# Tuning a minibinder against a spider DUF7041 protein

The binder covered a mostly helical surface of a DUF7041 domain-containing protein from Araneoidea, running from a polar patch of serine, threonine and glutamate to a hydrophobic stretch of valine, proline, leucine and tryptophan. All structures and binding outcomes here were computed, and none came from an experiment.

Target sequence: MTDTKPASELEAGAITIKIPPIWTDKPEIWFFQVEAQFNISRITSEETKFNYLVSQLEPRFLENVWDIIKDPENTAKYSTAKERLLLTFQENENVRIKRLLT

Starting 74-residue minibinder: SALMYAVLVVLRQLAKFVIKKMAQGESPDEVLKQGEQMVEKGLGGFSPNAAKEVKKILKQFVKNAVKAQNELLQ

Backbone model:
Amino acid sequence: MTDTKPASELEAGAITIKIPPIWTDKPEIWFFQVEAQFNISRITSEETKFNYLVSQLEPRFLENVWDIIKDPENTAKYSTAKERLLLTFQENENVRIKRLLT
Amino acid sequence: SALMYAVLVVLRQLAKFVIKKMAQGESPDEVLKQGEQMVEKGLGGFSPNAAKEVKKILKQFVKNAVKAQNELLQ
């Protein structure tokens, strides 16, 4: 096993997803980058995507999806959380724009 | 609340831990055992009930990672 990282981050078919902090003013672009990393690494399942999402989001954003995290019945947690976060960030952006216009 | 924020911090750490250890080839049982120790250390003295709930979520993270590894086998 090697600790050298440039190309070897993808060596075992496992990935090290390097995802920047979420951009709350442009969350769609952030998710596009996240999903590009999933595609490169051939990650397709809701379950794997959700584990990675939880591992990368700051706790303050995890609070927005806490009900999804703890729901044992939801089989589409990544999609549910993505939709929730996009809506939440759109609401925050609308508030920020309104503040700037006033 | 402070308790909820601590829970979310521990959950994020657990997700990172599970992803890393499963990718390193550790057995699901060992990852679960070590993750439960992390929950006890982070939350056990704070709230035994919160620790119990977070352990349930940890089990789901590990189950998800096992399912994902089975799907990635080619």
């Amino acid at each position: 096993m090697t600790d050298t990282k440039p190309a070897s981050e993808l060596e075992a078919g496992a990935i090290t997803i390097k995802i920047p902090p979420i951009w709350t003013d442009k969350p769609e672009i952030w998710f596009f980058q996240v999903e590009a990393q999933f595609n490169i690494s051939r990650i397709t399942s809701e379950e794997t995507k959700f584990n990675y999402l939880v591992s990368q989001l700051e706790p303050r954003f995890l609070e927005n999806v806490w009900d999804i995290i703890k729901d044992p019945e939801n089989t589409a947690k990544y999609s549910t959380a993505k939709e929730r976060l996009l809506l939440t960030f759109q609401e925050n952006e609308n508030v920020r724009i309104k503040r700037l216009l006033t | 609340s402070a308790l909820m924020y601590a829970v979310l911090v521990v959950l994020r750490q657990l997700a990172k831990f599970v992803i890393k250890k499963m990718a390193q080839g550790e057995s699901p049982d060992e990852v679960l055992k070590q993750g439960e120790q992390m929950v006890e250390k982070g939350l056990g003295g704070f709230s035994p009930n919160a620790a119990k709930e977070v352990k349930k979520i940890l089990k789901q993270f590990v189950k998800n990672a096992v399912k994902a590894q089975n799907e990635l086998l080619q």

Binder helix 1 lay along the target from Trp66 to Asn51, while helix 3 reached from target Lys70 to Glu47. Each design was built on, and compared with, the best one so far, called the reference.

## 1. Leu72→Gln

Leu72→Gln in the binder was expected to raise affinity for the target. Near the end of helix 3, leucine had only grazed target Ser41 and Arg42, and glutamine grazed just Ser41. These contacts explained little, though a polar side chain plausibly suited this polar rim. Gln72 was carried forward.

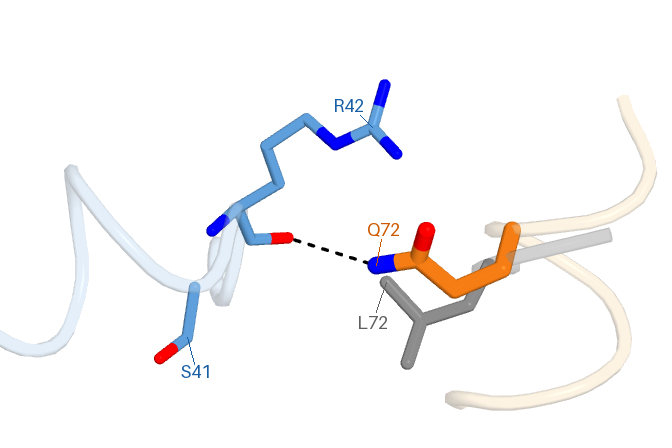
Leu72→Gln near target Ser41 and Arg42, with the old side chain gray, the new one orange and target residues blue. These views use one predicted model apiece and draw its polar contacts as dashes; the discussion ignores those that don't recur across predictions.

## 2. Asn64→Met

With Asn64→Met, predicted binding dropped sharply. The helix 3 asparagine had hydrogen-bonded to target Asn51 and the backbone of Glu47, whereas the variant could not be placed reliably. Methionine is longer and lacks the amide, so it probably fitted this polar spot badly. Asn64 stayed.

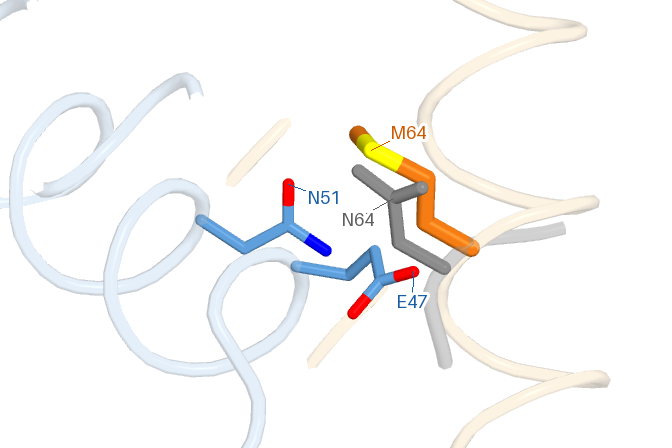
Asn64→Met beside target Glu47 and Asn51.

## 3. Arg12→Lys

The binder with Arg12→Lys was predicted to bind about as avidly as the reference. On helix 1, arginine had rested against target Ser55, Leu57 and Pro59 and hydrogen-bonded to the Leu57 backbone. Lysine bonded to the backbones of Ser55, Gln56 and Leu57 but left Pro59, and binder Lys16 lost its bond to Ser55. Gains and losses apparently cancelled, and Arg12 remained.

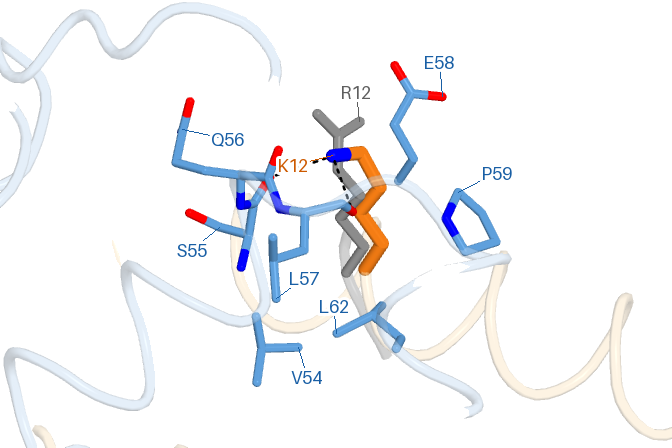
Arg12→Lys beside the target stretch from Val54 to Pro59.

## 4. Arg12→Glu

In predicted binding, the Arg12→Glu variant was severely impaired. No dependable complex emerged to preserve the arginine's bond to target Leu57. Backbone carbonyls need hydrogen-bond donors, which arginine and lysine supply and charged glutamate does not, a likely reason for the difference. The substitution was dropped.

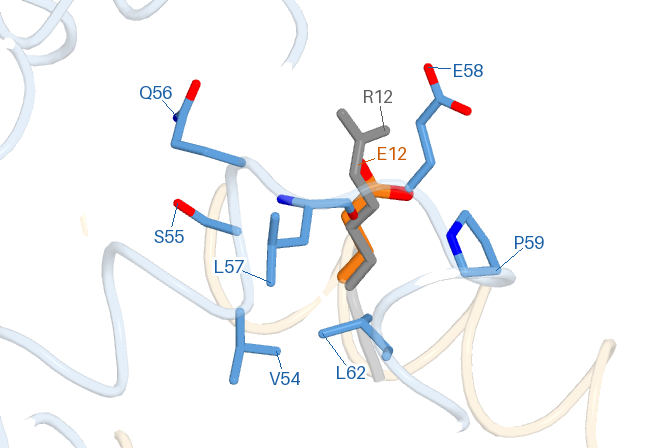
Arg12→Glu with target Ser55, Leu57, Glu58 and Pro59.

## 5. Ala15→Gly and Glu71→Gln

Ala15→Gly with Glu71→Gln was expected to lower affinity greatly. Ala15 in helix 1 had nestled against target Val54 and Ser55, while Glu71 in helix 3 had skimmed target Thr44 and Ser45. The variant had no reliable placement and was discarded. Glycine removes a methyl group and tends to loosen helices, but neither substitution was tested alone.

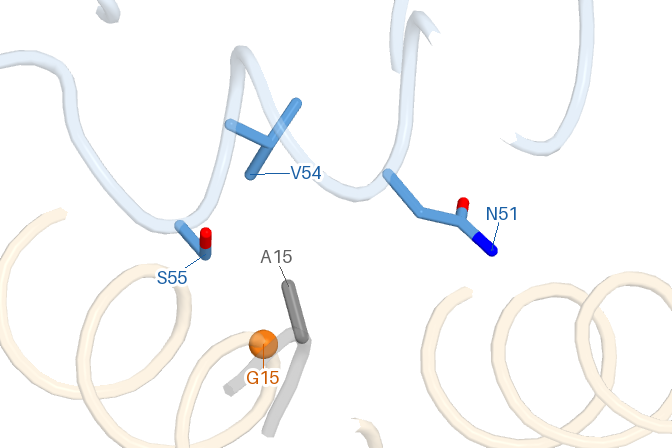
Ala15→Gly facing target Asn51, Val54 and Ser55.

## 6. Leu8→Glu

Given Leu8→Glu, modelled binding fell steeply. This helix 1 leucine had sat among target Pro59, Leu62 and Glu63, and without it the binding mode became uncertain. Putting a carboxylate against hydrophobic side chains, next to another glutamate, was probably costly. Leu8 was retained.

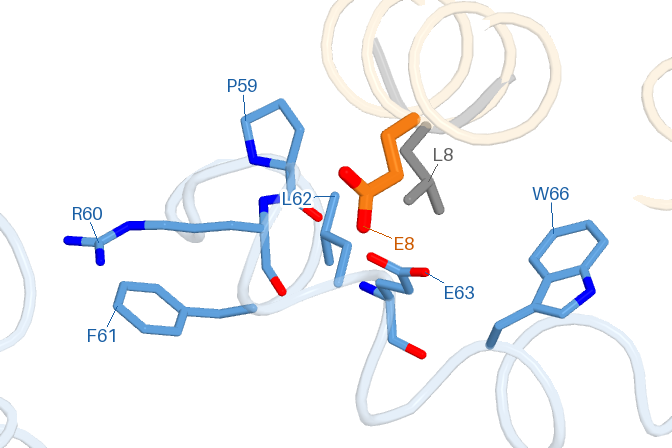
Leu8→Glu, laid onto the earlier design's pose, near target Pro59, Leu62, Glu63 and Trp66.

## 7. Ala65→Lys

The Ala65→Lys binder was predicted to bind far less avidly than the reference. Ala65 on helix 3 had only brushed target Asn51, yet the variant gave no convincing complex and was set aside. That faint contact did not explain the loss, although a long, charged side chain may have lacked room.

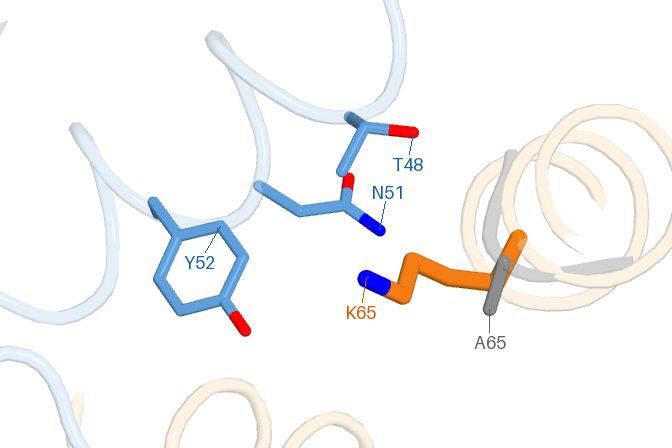
Ala65→Lys, overlaid on the earlier design's pose, with target Thr48, Asn51 and Tyr52.

## 8. Ala23→Arg and Glu71→Gln

The variant combining Ala23→Arg and Glu71→Gln was heavily impaired in computed binding. Ala23, late in helix 1, had touched target Ile15, and Glu71 had lain at the fringe near target Thr44 and Ser45. No trustworthy arrangement replaced these contacts. Arginine may have crowded the isoleucine, but its share of the loss was unresolved, and neither change was kept.

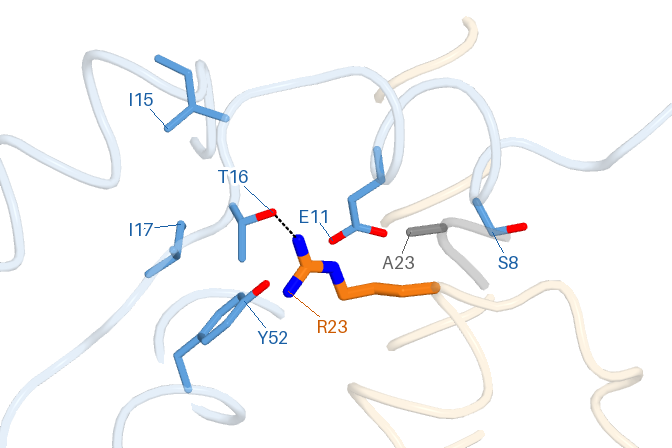
Ala23→Arg near target Glu11, Ile15, Thr16 and Tyr52.

## 9. Phe61→Tyr

Phe61→Tyr in the binder was expected to cut affinity drastically. This helix 3 phenylalanine had leaned on target Asn51 and Val54, with its backbone hydrogen-bonded to Asn51. Adding just a hydroxyl left the binder without a well-defined position, suggesting that the ring tip had no space or partner for a polar group. Phe61 stayed.

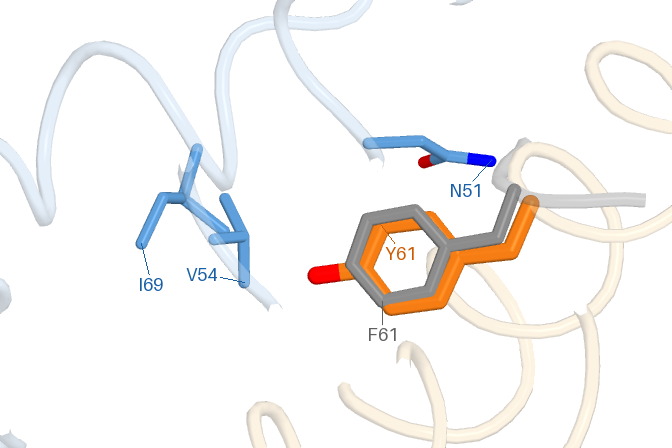
Phe61→Tyr among target Asn51, Val54 and Ile69.

## 10. Leu11→Tyr and Glu71→Gln

With Leu11→Tyr and Glu71→Gln, predicted binding plunged. Leu11 in helix 1 had met target Trp66, while Glu71 had scarcely reached target Thr44 and Ser45. The variant's contacts could not be assigned with confidence, and it was rejected. A bulky, polar-tipped ring may have suited the hydrophobic patch poorly, though Glu71→Gln could also have contributed.

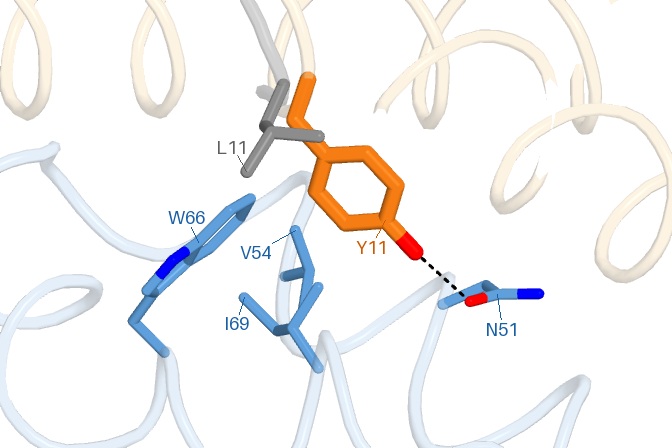
Leu11→Tyr with target Asn51, Val54, Trp66 and Ile69.

## 11. Arg12→Val

The binder carrying Arg12→Val was modelled as binding less avidly than the reference. Valine still touched target Pro59 but gave up Ser55 and Leu57, including the backbone hydrogen bond, and binder Lys67 came away from target Glu47. Valine presumably lacked the reach and donors of arginine or lysine while avoiding glutamate's unfavorable charge. Arg12 was kept.

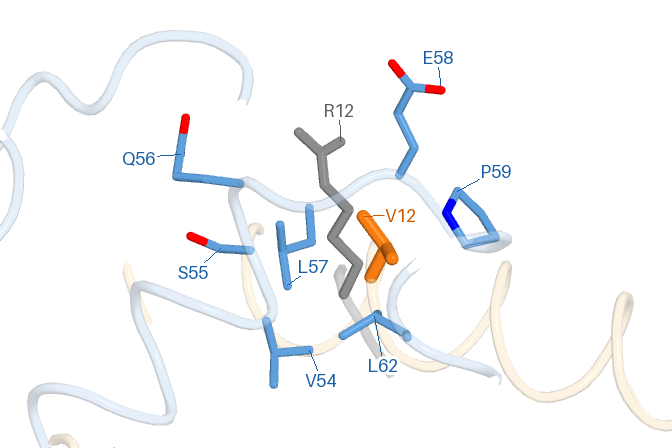
Arg12→Val beside target Ser55, Leu57 and Pro59.

## 12. Ala15→Ile

As for binding, the Ala15→Ile variant was predicted to be badly impaired. Alanine's methyl group had fitted against target Val54 and Ser55, whereas isoleucine yielded no credible complex. The branched side chain was probably too large for this close approach between helices, so Ala15 remained.

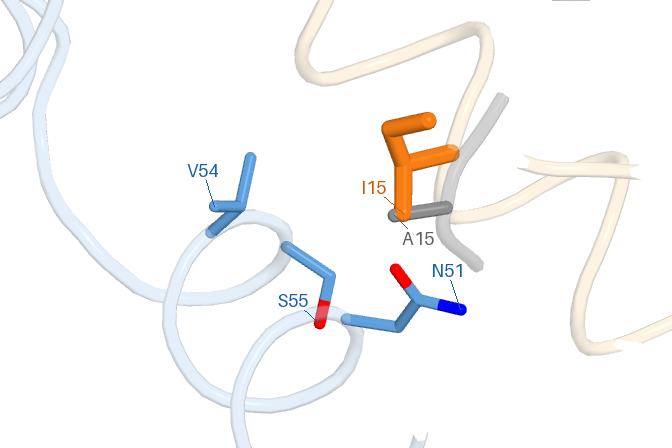
Ala15→Ile opposite target Asn51, Val54 and Ser55.

## 13. Val7→Thr and Ala68→Ser

Together, Val7→Thr and Ala68→Ser were expected to raise affinity. On helix 1, threonine preserved the similarly shaped valine's contact with target Trp66, which binder Leu8 now reached too. On helix 3, serine turned a simple contact with target Thr48 into a hydrogen bond. A small hydroxyl group plausibly suited that polar patch, but the gain could not be assigned to either change alone. Both entered the reference.

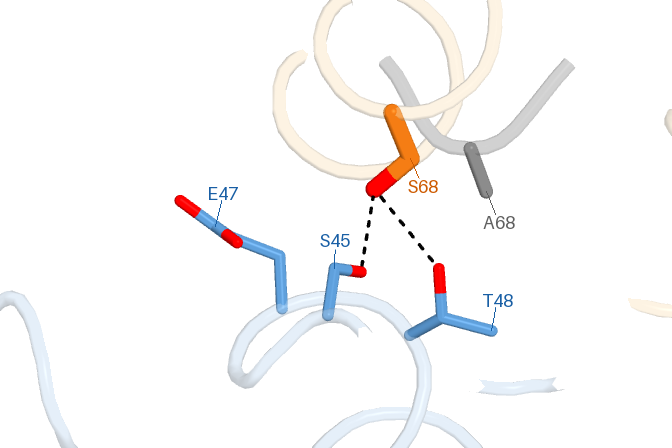
Ala68→Ser near target Ser45, Glu47 and Thr48.

## 14. Ala51→Thr and Ser68→Asp

Given Ala51→Thr and Ser68→Asp, computed binding dropped. Binder position 51, in helix 3, had no lasting target contact either way. Asp68 touched target Thr48 without serine's hydrogen bond, while binder Met4 lost target Glu63 and binder Arg12 lost target Pro59. Repulsion from target Glu47 was possible, though aspartate's effect was not isolated. Neither change was adopted.

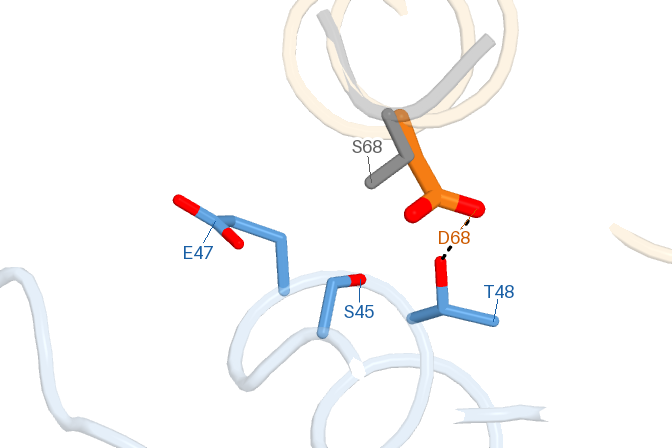
Ser68→Asp near target Ser45, Glu47 and Thr48.

## 15. Val62→Leu

The binder with Val62→Leu was predicted to bind more avidly than the reference. Neither side chain at this helix 3 position engaged the target consistently, but contacts moved elsewhere. Binder Leu11 traded target Trp66 for target Val54 and Leu62, and binder Phe61 gained target Phe50. Binder Met4 and Val9 lost target Glu63 and Pro59, respectively. The larger residue may have adjusted packing between the binder's helices, and it was carried forward.

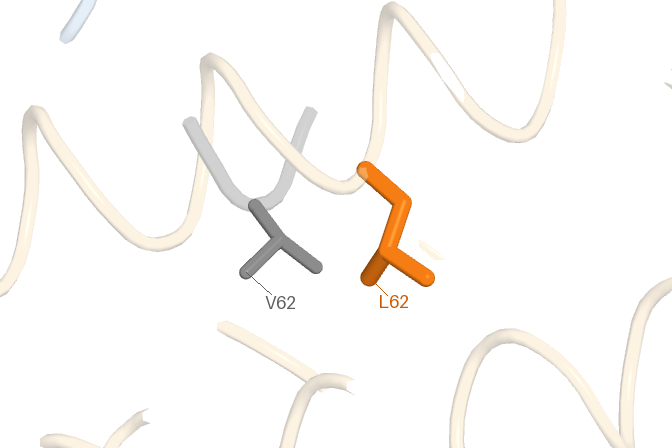
Val62→Leu, with the old binder laid onto the new pose and no target residue close enough to draw.

## 16. Ala15→Lys and Asn64→Leu

The variant with Ala15→Lys and Asn64→Leu was greatly impaired in modelled binding. Ala15 had still adjoined target Val54 and Ser55, while Asn64 by then only grazed target Glu47. No reliable complex was found, and the pair was dropped. Crowding at position 15 and lost polarity at 64 both fitted the earlier single substitutions.

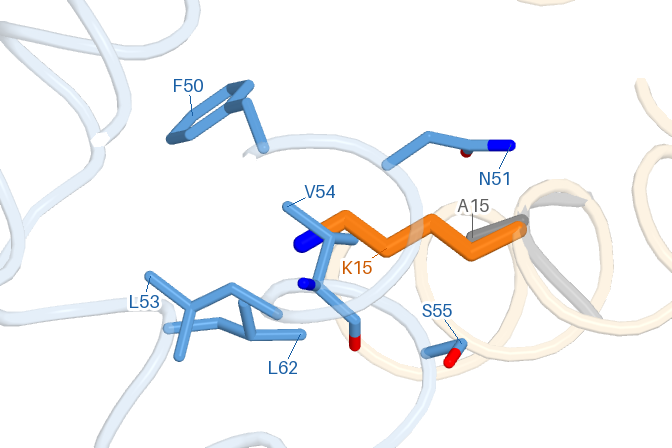
Ala15→Lys, laid onto the earlier design's pose, near target Asn51, Val54 and Ser55.

## 17. Ala15→His and Lys16→Asn

Ala15→His with Lys16→Asn was expected to lower affinity severely. Histidine met target Tyr52 and Ser55 instead of Val54 and Ser55. Its helix 1 neighbor Asn16 lost lysine's hold on Ser55, including the backbone hydrogen bond.

The binder shifted: its Met4 gained target Leu62 and its Arg12 bonded to the Ser55 backbone, but its Leu8 left target Glu63 and Trp66, and its Leu11 left target Leu62. Histidine's bulk, asparagine's shorter reach or both may have been responsible. Neither was kept.

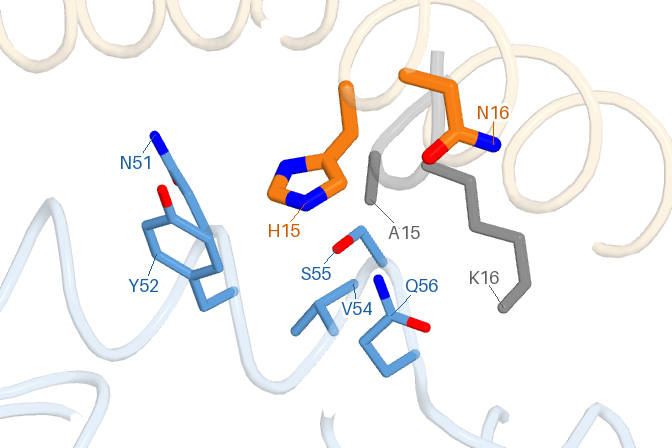
Ala15→His and Lys16→Asn with target Tyr52, Val54 and Ser55.

## 18. Leu11→Phe

With Leu11→Phe, predicted binding declined. Phenylalanine kept leucine's contacts with target Val54, Leu62 and Ile69 and added Phe50, but binder Phe61 lost target Val54. The binder's rings may have competed for space, so that an added contact came at a neighbor's expense. Leu11 stayed.

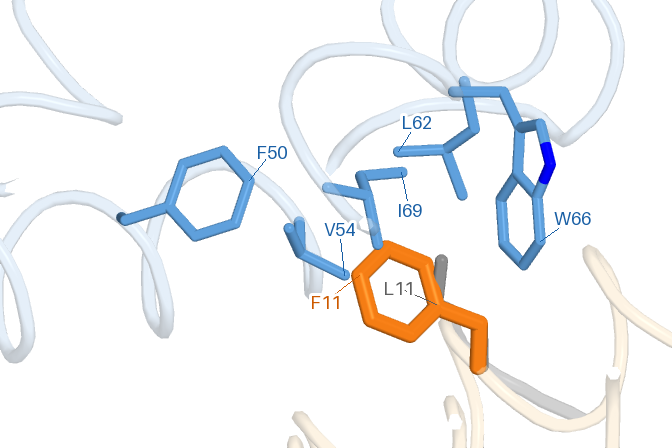
Leu11→Phe among target Phe50, Val54, Leu62, Trp66 and Ile69.

## The final design

The best design combined Val7→Thr, Val62→Leu, Ala68→Ser and Leu72→Gln. It was predicted to bind far better than the starting binder, with a confidently modelled interface.

Final sequence: SALMYATLVVLRQLAKFVIKKMAQGESPDEVLKQGEQMVEKGLGGFSPNAAKEVKKILKQFLKNAVKSQNEQLQ

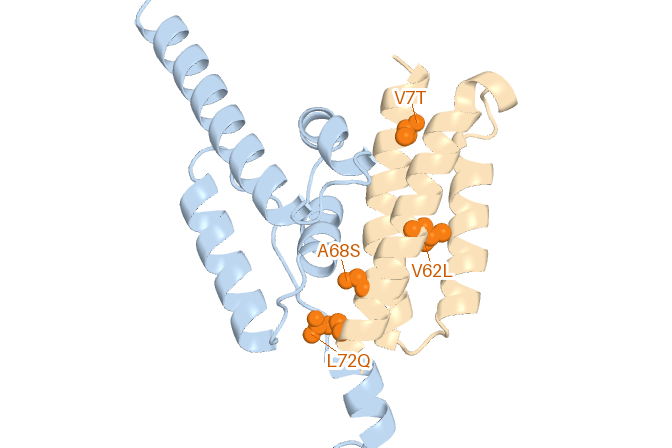
The whole final complex, with the target pale blue, the binder pale orange and side chains that differ from the start as orange spheres.

## What this target wanted from a binder

The predictions favored a closely fitted hydrophobic center: binder Leu8 against target Pro59, Leu62 and Trp66, binder Leu11 against Val54, Leu62 and Ile69, and binder Phe61 against Phe50 and Val54. Alanine was preferred at binder position 15, and leucine at 62 appeared to help indirectly.

Around that center, they favored hydrogen-bond donors. Arginine or lysine at binder position 12 reached the target backbone around Leu57, with Lys16 alongside at target Ser55. At the polar end, binder Ser68 finished bonded to target Ser45 and Thr48, and binder Gln72 to the backbone of target Arg42.

On the binder, the predictions argued against glutamate at 8 or 12, valine at 12, bulk at 15, lysine at 65, methionine in place of Asn64, tyrosine at 61 and an aromatic ring at 11.